Nanobody swaps against a DUF6876 protein

An arginine projects from a helix of the target, a DUF6876 domain-containing protein from Chroococcidiopsis, in a site otherwise made mostly of loops. Our binder is a nanobody. All structures and binding outcomes here come from computation, not measurement.

Target sequence: MNDCQTTELTRELLAQFRGTTLFYPHPSQHFLCTEGVCYLVEKSSAQWLLDAIASYQPFLRKDPYLRHCQHWQLTVDIDRSAKLMCAKGFINAAVVEKIERTDFPLSELELYLVDGILQLSTEYCCT

Starting nanobody: EVQLVESGGGLVQAGGSLRLSCVASGITENLNSAAWYRQPPGNERDWVATIYRTRTSYADSVKGRFTVSRDNAKNTLYLQMNSLEPEDTATYYCWDPVRLIWGQGTLVTVSS

The two are predicted to dock like this:
């Protein structure tokens, strides 16, 4: 097994995903993922990100707004520390989680969990 | 408050067909997302099919044989199962991914 030499994940590669007819379950059974999210996880080894998002769902789904729509943001700083956030309304955060170190390849990522479907920002905006 | 109730399971010969129903009660809005899962005897619960708005998706093992549909007027989700195989034997569950609510399940047994 060699495959350390693969195409790096870029925003342009993610942008090819505009919405999909295919959905795949997350092992937690807390949401389903689009093809774009599956591609993201494969290319960036980011199963941990999905697992983290899943861990908050029993709490977040009690909120009438957040059960229908969650806006998730991952930001990665130069020192490889990161912050995972879930917005609540316009000015508040429902989740703020500090990550001491990650090798996630993008400095910023947005995901939307809409009606139980986790999807890329490009898939959400292009309904 | 919200409840999902499956029905339509039973014993069927291989090659046969069944239609499962899942009636949602206590919901005041349309079901935009819903899914079917199944649990074969002695195994974990497996995803079968999803409907999200107008889009449908299927596990590879059931593509071309199963069809999920929805009747919003009746708050009912359907799973049409054709060309049934013994490997389709399982308890079938309806799932609401918005509220994380499962139905109680309906047993489907496919005999050879």
């Amino acid at each position: 097994m060699n495959d350390c030499q693969t195409t790096e994940l870029t925003r342009e590669l993610l942008a090819q995903f505009r919405g999909t007819t295919l959905f795949y379950p997350h092992p937690s059974q807390h949401f389903l993922c689009t093809e774009g999210v599956c591609y993201l996880v494969e290319k960036s080894s980011a199963q941990w990100l999905l697992d983290a998002i899943a861990s908050y769902q029993p709490f977040l789904r009690k909120d009438p707004y957040l059960r229908h729509c969650q806006h998730w943001q991952l930001t990665v700083d130069i020192d490889r520390s990161a912050k995972l956030m879930c917005a609540k309304g316009f000015i508040n955060a429902a989740v703020v989680e500090k990550i001491e170190r990650t090798d996630f390849p993008l400095s910023e990522l947005e995901l939307y969990l809409v009606d139980g479907i986790l999807q890329l920002s490009t898939e959400y905006c292009c309904t | 408050e919200v409840q999902l109730v499956e029905s339509g399971g039973g014993l069927v010969q291989a090659g046969g067909s069944l239609r499962l129903s899942c009636v949602a009660s206590g919901i005041t809005e349309n079901l935009n997302s819903a899914a079917w899962y199944r649990q074969p005897p002695g195994n974990e619960r497996d995803w079968v099919a999803t409907i999200y708005r107008t889009r449908t998706s299927y596990a590879d093992s059931v593509k071309g044989r199963f069809t999920v549909s929805r009747d919003n007027a009746k708050n009912t989700l359907y799973l049409q199962m054709n060309s049934l195989e013994p490997e389709d034997t399982a308890t079938y569950y309806c799932w609401d991914p918005v509220r994380l609510i499962w139905g109680q399940g309906t047993l489907v047994t496919v005999s050879s």

Numbering is sequential along each chain, not by an antibody scheme. The arginine is target R61, which faces the binder's CDR3. Each mutant is made from, and compared with, the reference, meaning the best design so far.

Problem. What does R99E, a charge reversal in the binder's CDR3, do?

Solution. It ranks worse. R99 sits near the like charge of target R67, whereas glutamate forms a salt bridge with it and a backbone hydrogen bond to target R61. But binder P97 loses its own bond to R61, and binder W95 and V98 lose contact with target H30 and H68, respectively. These losses may outweigh the new charge pair.

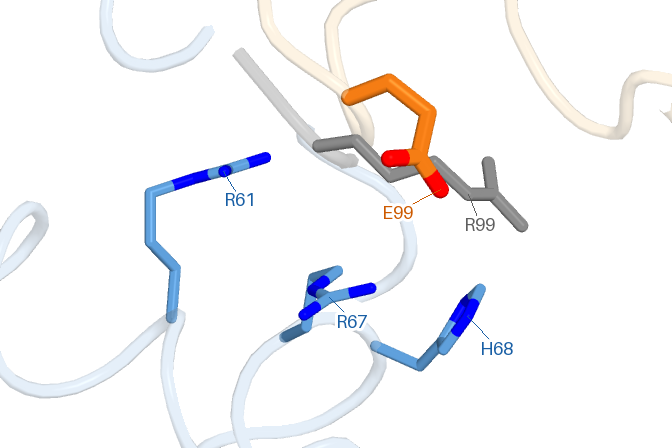
R99E near target R61, R67 and H68, with the old side chain gray, the new one orange and target residues blue. Here and below, any dashes link polar atoms that lie close in one sampled model; the text follows the consensus of the predictions, so the two can differ.

Problem. How does P97Y, also in CDR3, fare?

Solution. It is predicted to improve binding and becomes the reference. Proline offers only a backbone hydrogen bond to target R61. Tyrosine keeps this and lies against target H30, F31 and L32, while binder W95 gains a bond to the backbone of target Q29. Covering this largely nonpolar patch probably helps, even though binder N32 loses its bond to target D115.

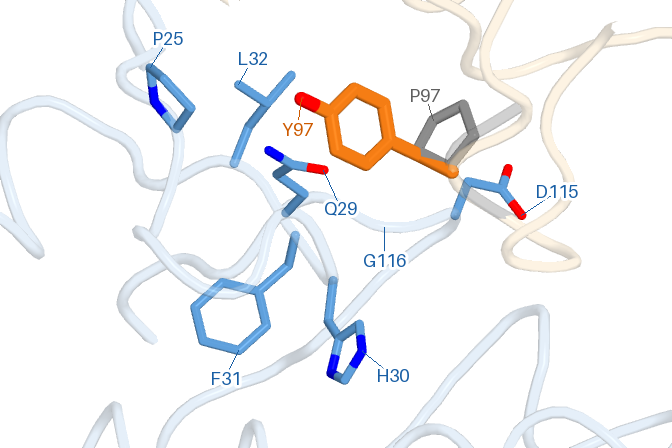
P97Y with target Q29, H30, F31 and L32.

Problem. What follows from L100E, further along CDR3?

Solution. Predicted affinity decreases. Leucine nestles against target H30, Q57 and R61. Glutamate hydrogen-bonds to H30 and forms a salt bridge with R61, but no longer rests on Q57. The polar bonds apparently do not repay the loss of a snug hydrophobic side chain.

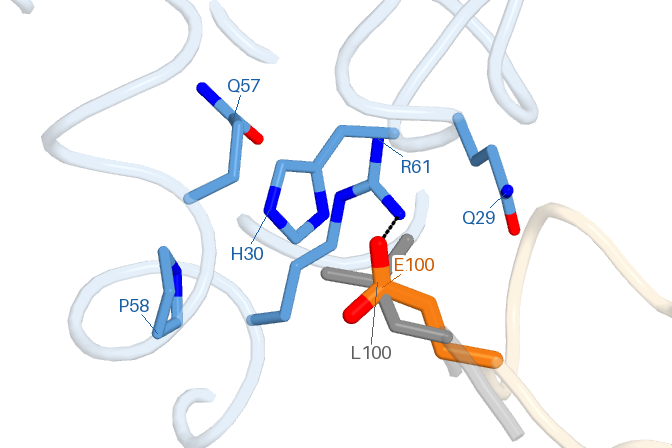
L100E with target H30, Q57 and R61.

Problem. What about S33T, which adds a methyl group in CDR1?

Solution. This mutant is superior by the score, so the reference now carries S33T/P97Y. Both residues hydrogen-bond to the backbone of target D115, but threonine leans on target I117 where serine leans on D115. Binder N32 also regains its bond to D115. Threonine plausibly suits a spot with both a polar partner and a hydrophobic neighbour.

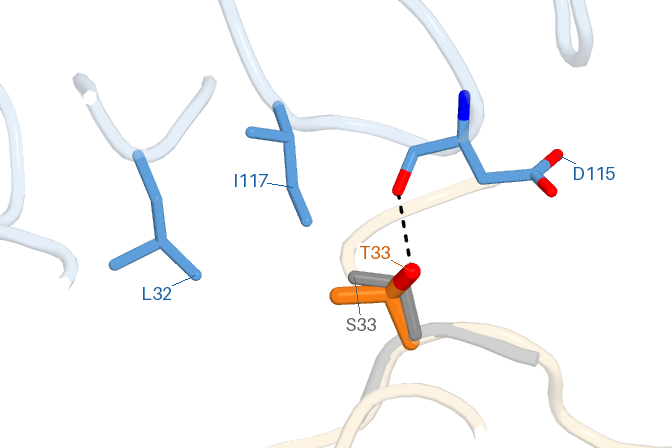
S33T with target D115 and I117.

Problem. How does V98I, in CDR3, compare?

Solution. It ranks about the same, and valine stays. Both residues bond through their backbone to target R61 and touch target R67 and D115. Isoleucine also reaches target H68, with no evident benefit.

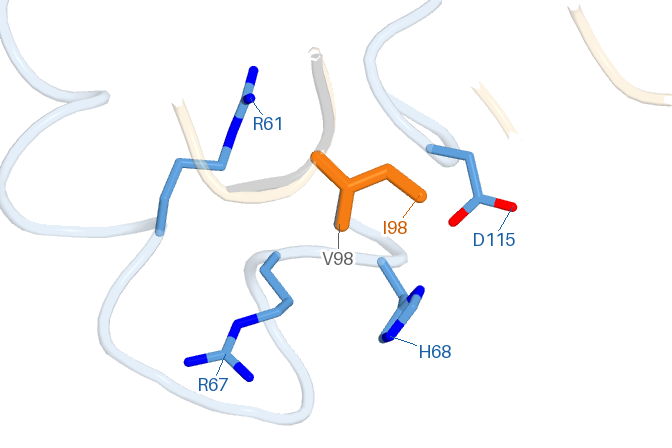
V98I with target R61, R67, H68 and D115.

Problem. What happens with Y97R/L100F, a pair of CDR3 swaps?

Solution. The mutant is far less likely to bind, by the model. No reliable bound arrangement emerges, so new contacts cannot be described. The tyrosine on target F31 and L32 and the leucine on target H30, Q57 and R61 are replaced together, so neither swap can be singled out.

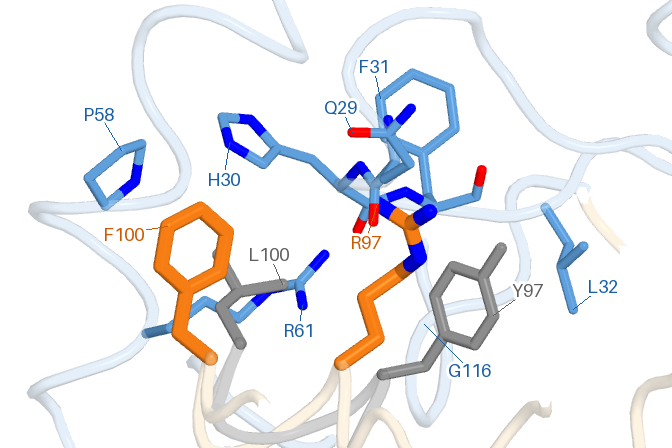
Y97R/L100F laid onto the reference's pose, with target H30, F31, L32 and R61.

Problem. How does N32M/T33V, in CDR1, turn out?

Solution. It ranks far worse. Methionine gives up asparagine's hydrogen bond to target D115 and finds no stable partner. Valine touches target D115 and I117, but lacks the hydroxyl to bond with the D115 backbone. Losing these polar links may be the cause, though their shares are unknown.

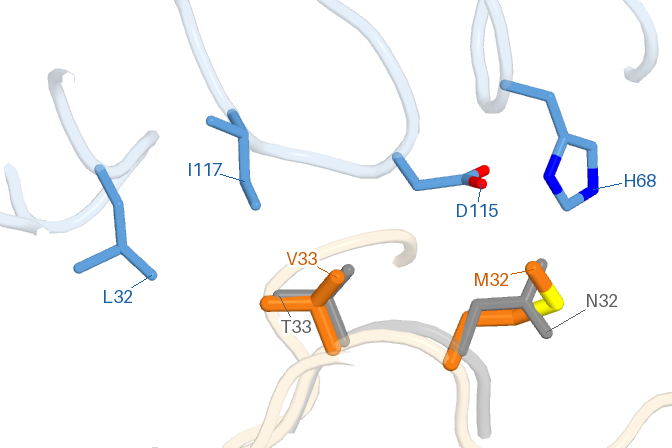
N32M/T33V with target H68, D115 and I117.

Problem. And E29H/T33V, in the same loop?

Solution. Predicted affinity decreases sharply. Binder E29 hydrogen-bonds to target H68, which histidine only grazes. Valine again lacks the bond to the backbone of target D115, and binder N32 loses its bond to D115 too. Both mutants with T33V fare badly, suggesting that the hydroxyl matters, but neither isolates it.

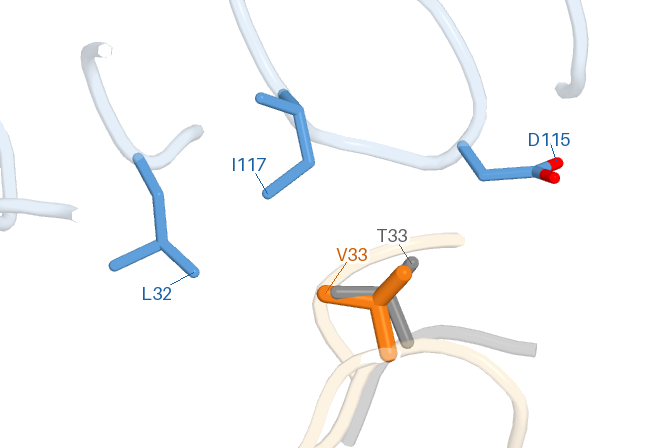
The T33V swap with target L32, D115 and I117.

Problem. What does R55H do in CDR2?

Solution. The ranking hardly moves, and arginine stays. It bonds to the backbone of target T20 and rests on target F23, whereas histidine touches target T21. The arginine's contacts seem replaceable.

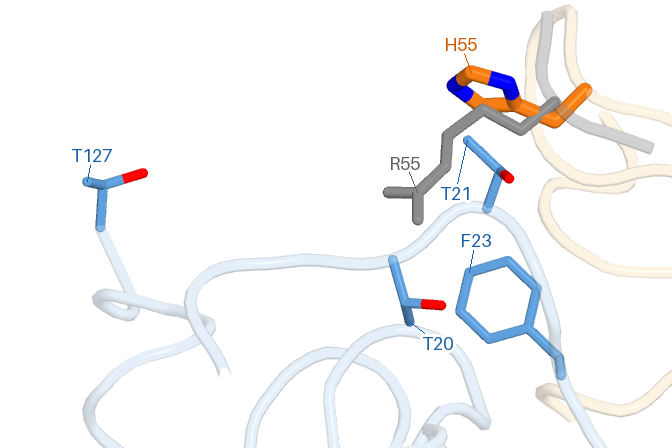
R55H with target T20, T21 and F23.

Problem. What comes of Y97S/L100I, in CDR3?

Solution. It is far inferior by the score, and the model cannot place it with confidence. Serine has little surface to cover target F31 and L32, and isoleucine branches differently from the leucine beside target R61. Either or both could be responsible.

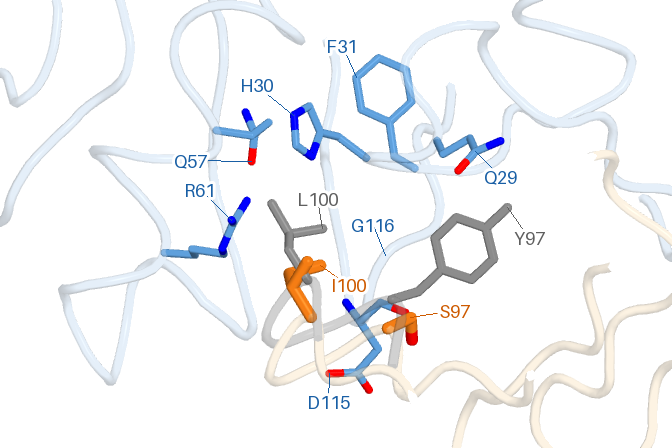
Y97S/L100I with target H30, F31, Q57 and R61.

Problem. How does R55K/L100D, spanning CDR2 and CDR3, fare?

Solution. It is predicted to impair binding greatly. Lysine touches target T21 and F23 without bonding to target T20. Aspartate forms a salt bridge with target R61 but abandons target H30 and Q57. Despite some new contacts elsewhere, binder W95 comes off target Q29 and binder V98 loses its bond to R61. The echo of L100E makes aspartate the likelier cause.

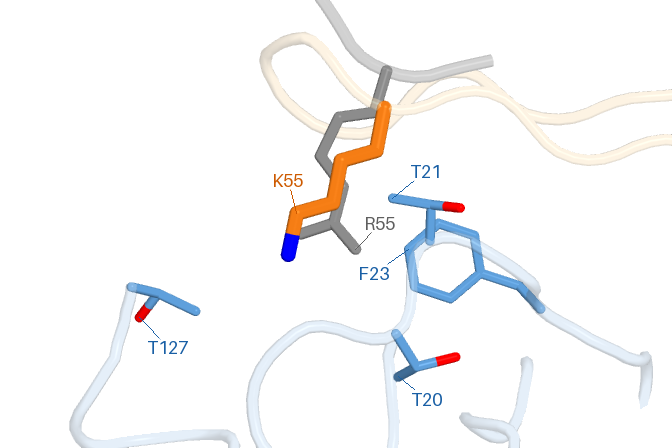
The R55K swap with target T20, T21 and F23.

Problem. What about R55S/L100P, at the same positions?

Solution. This mutant ranks worse. Serine touches target T21 and F23, while proline only brushes target R61. Binder V98 loses its bond to R61, and binder N32 its bond to target D115. Removing the leucine may unsettle CDR3, though the swaps are not separated.

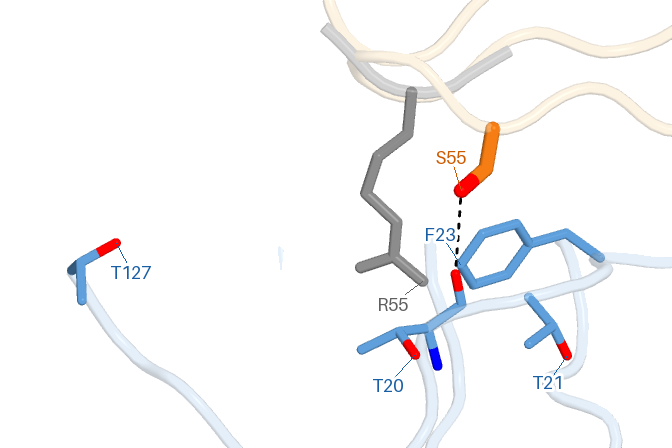
The R55S swap with target T20, T21 and F23.

Problem. What does N32L do in CDR1?

Solution. Predicted affinity is essentially unchanged, and asparagine stays. Leucine still touches target D115 but cannot hydrogen-bond to it. That bond looks dispensable, which shifts suspicion toward valine in N32M/T33V.

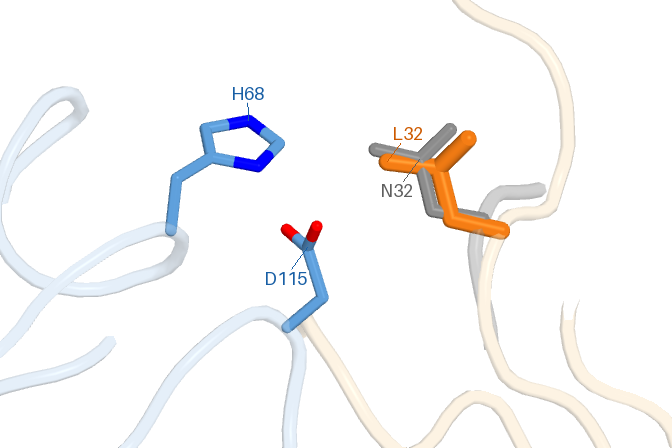
N32L with target H68 and D115.

Problem. How does N32D/Y97V, in CDR1 and CDR3, compare?

Solution. It ranks level with the reference and is not carried forward. Aspartate puts a like charge beside target D115. Valine leaves target Q29 and H30, but keeps the backbone bond to target R61 and touches target F31, L32 and G116. Binder W47 and S57 also gain contacts. Nonpolar cover at binder position 97 may matter more than a ring, although the swaps could offset each other.

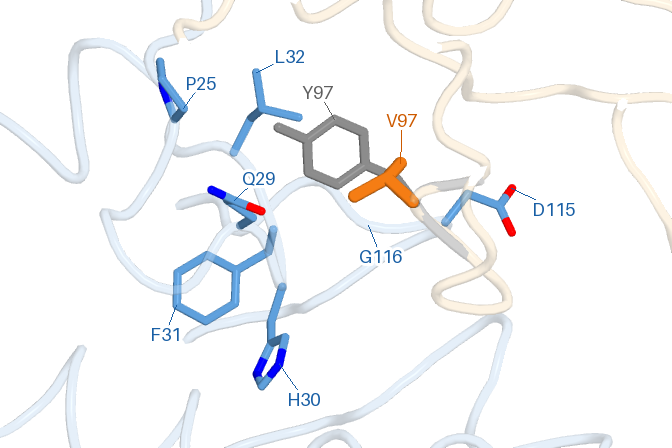
The Y97V swap with target F31, L32 and G116.

Problem. What does R55K do alone in CDR2?

Solution. The score is about the same, so the reference stands. Lysine reproduces arginine's bond to the backbone of target T20 and its contact with target F23. This points to L100D as the main trouble in R55K/L100D.

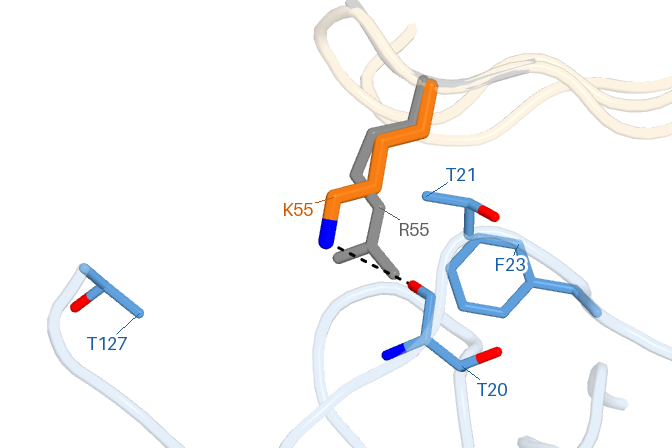
R55K with target T20, T21 and F23.

Problem. What happens with L100Y, in CDR3?

Solution. The model finds it much less likely to bind. Tyrosine keeps leucine's contacts with target H30, Q57 and R61 and adds a bond to the H30 backbone. However, binder Y97 and V98 lose their backbone bonds to R61, and binder W95 stops resting on target Q29. The ring is probably too bulky for the loop to stay seated.

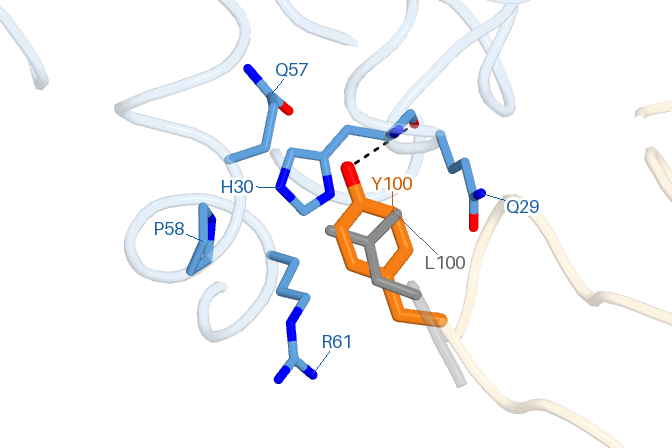
L100Y with target H30, Q57 and R61.

Problem. How does T50I/T56V, in CDR2, turn out?

Solution. Predicted affinity increases, and this mutant becomes the reference. Binder T50 scarcely reaches target L32, whereas isoleucine sits against both target P25 and L32. Binder position 56 has no lasting target contact before or after. Elsewhere, binder R99 settles against target R67, while binder N32 loses its bond to target D115 and binder R55 leaves target F23. Fuller hydrophobic contact is a plausible explanation, but neither swap is tested alone.

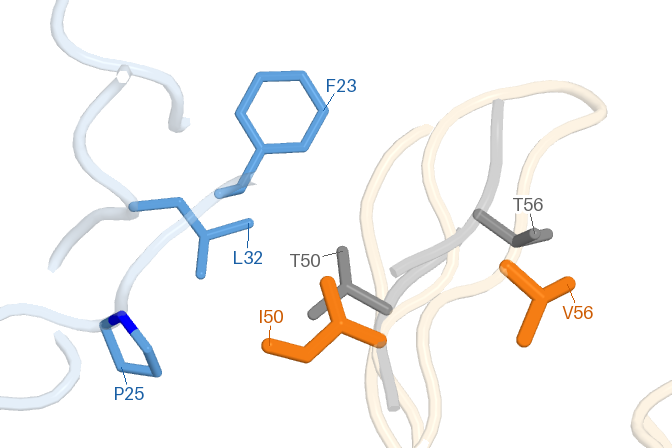
T50I/T56V with target F23, P25 and L32.

The best design overall carries S33T/T50I/T56V/P97Y. It ranks far better than the start, and its interface is predicted with confidence.

Final nanobody: EVQLVESGGGLVQAGGSLRLSCVASGITENLNTAAWYRQPPGNERDWVAIIYRTRVSYADSVKGRFTVSRDNAKNTLYLQMNSLEPEDTATYYCWDYVRLIWGQGTLVTVSS

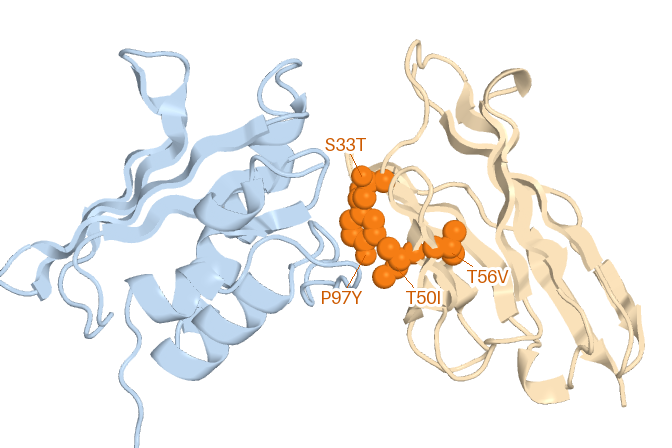
The whole final complex, with the target pale blue, the binder pale orange and side chains that differ from the start as orange spheres.

What does this target want? The predictions favor nonpolar cover for target F31, L32 and P25, supplied by tyrosine at binder position 97 (valine may also serve) and by isoleucine at 50, which is kept together with valine at 56. They favor leucine at binder position 100, against target H30, Q57 and R61, with the backbone of binder residues 97 and 98 bonded to R61. At binder position 33 they favor threonine, whose hydroxyl reaches the backbone of target D115. Binder Y37, W47, Y52, W95 and W102 add aromatic contacts but are never varied. Binder positions 32, 55 and 98 tolerate some change.

The predictions argue against acidic residues at binder positions 99 and 100, despite the salt bridges they make, and against tyrosine at 100. Less certainly, they warn against losing the hydroxyl at binder position 33 or placing serine or arginine at 97. A new bond appears to be worth little here if it unseats CDR3.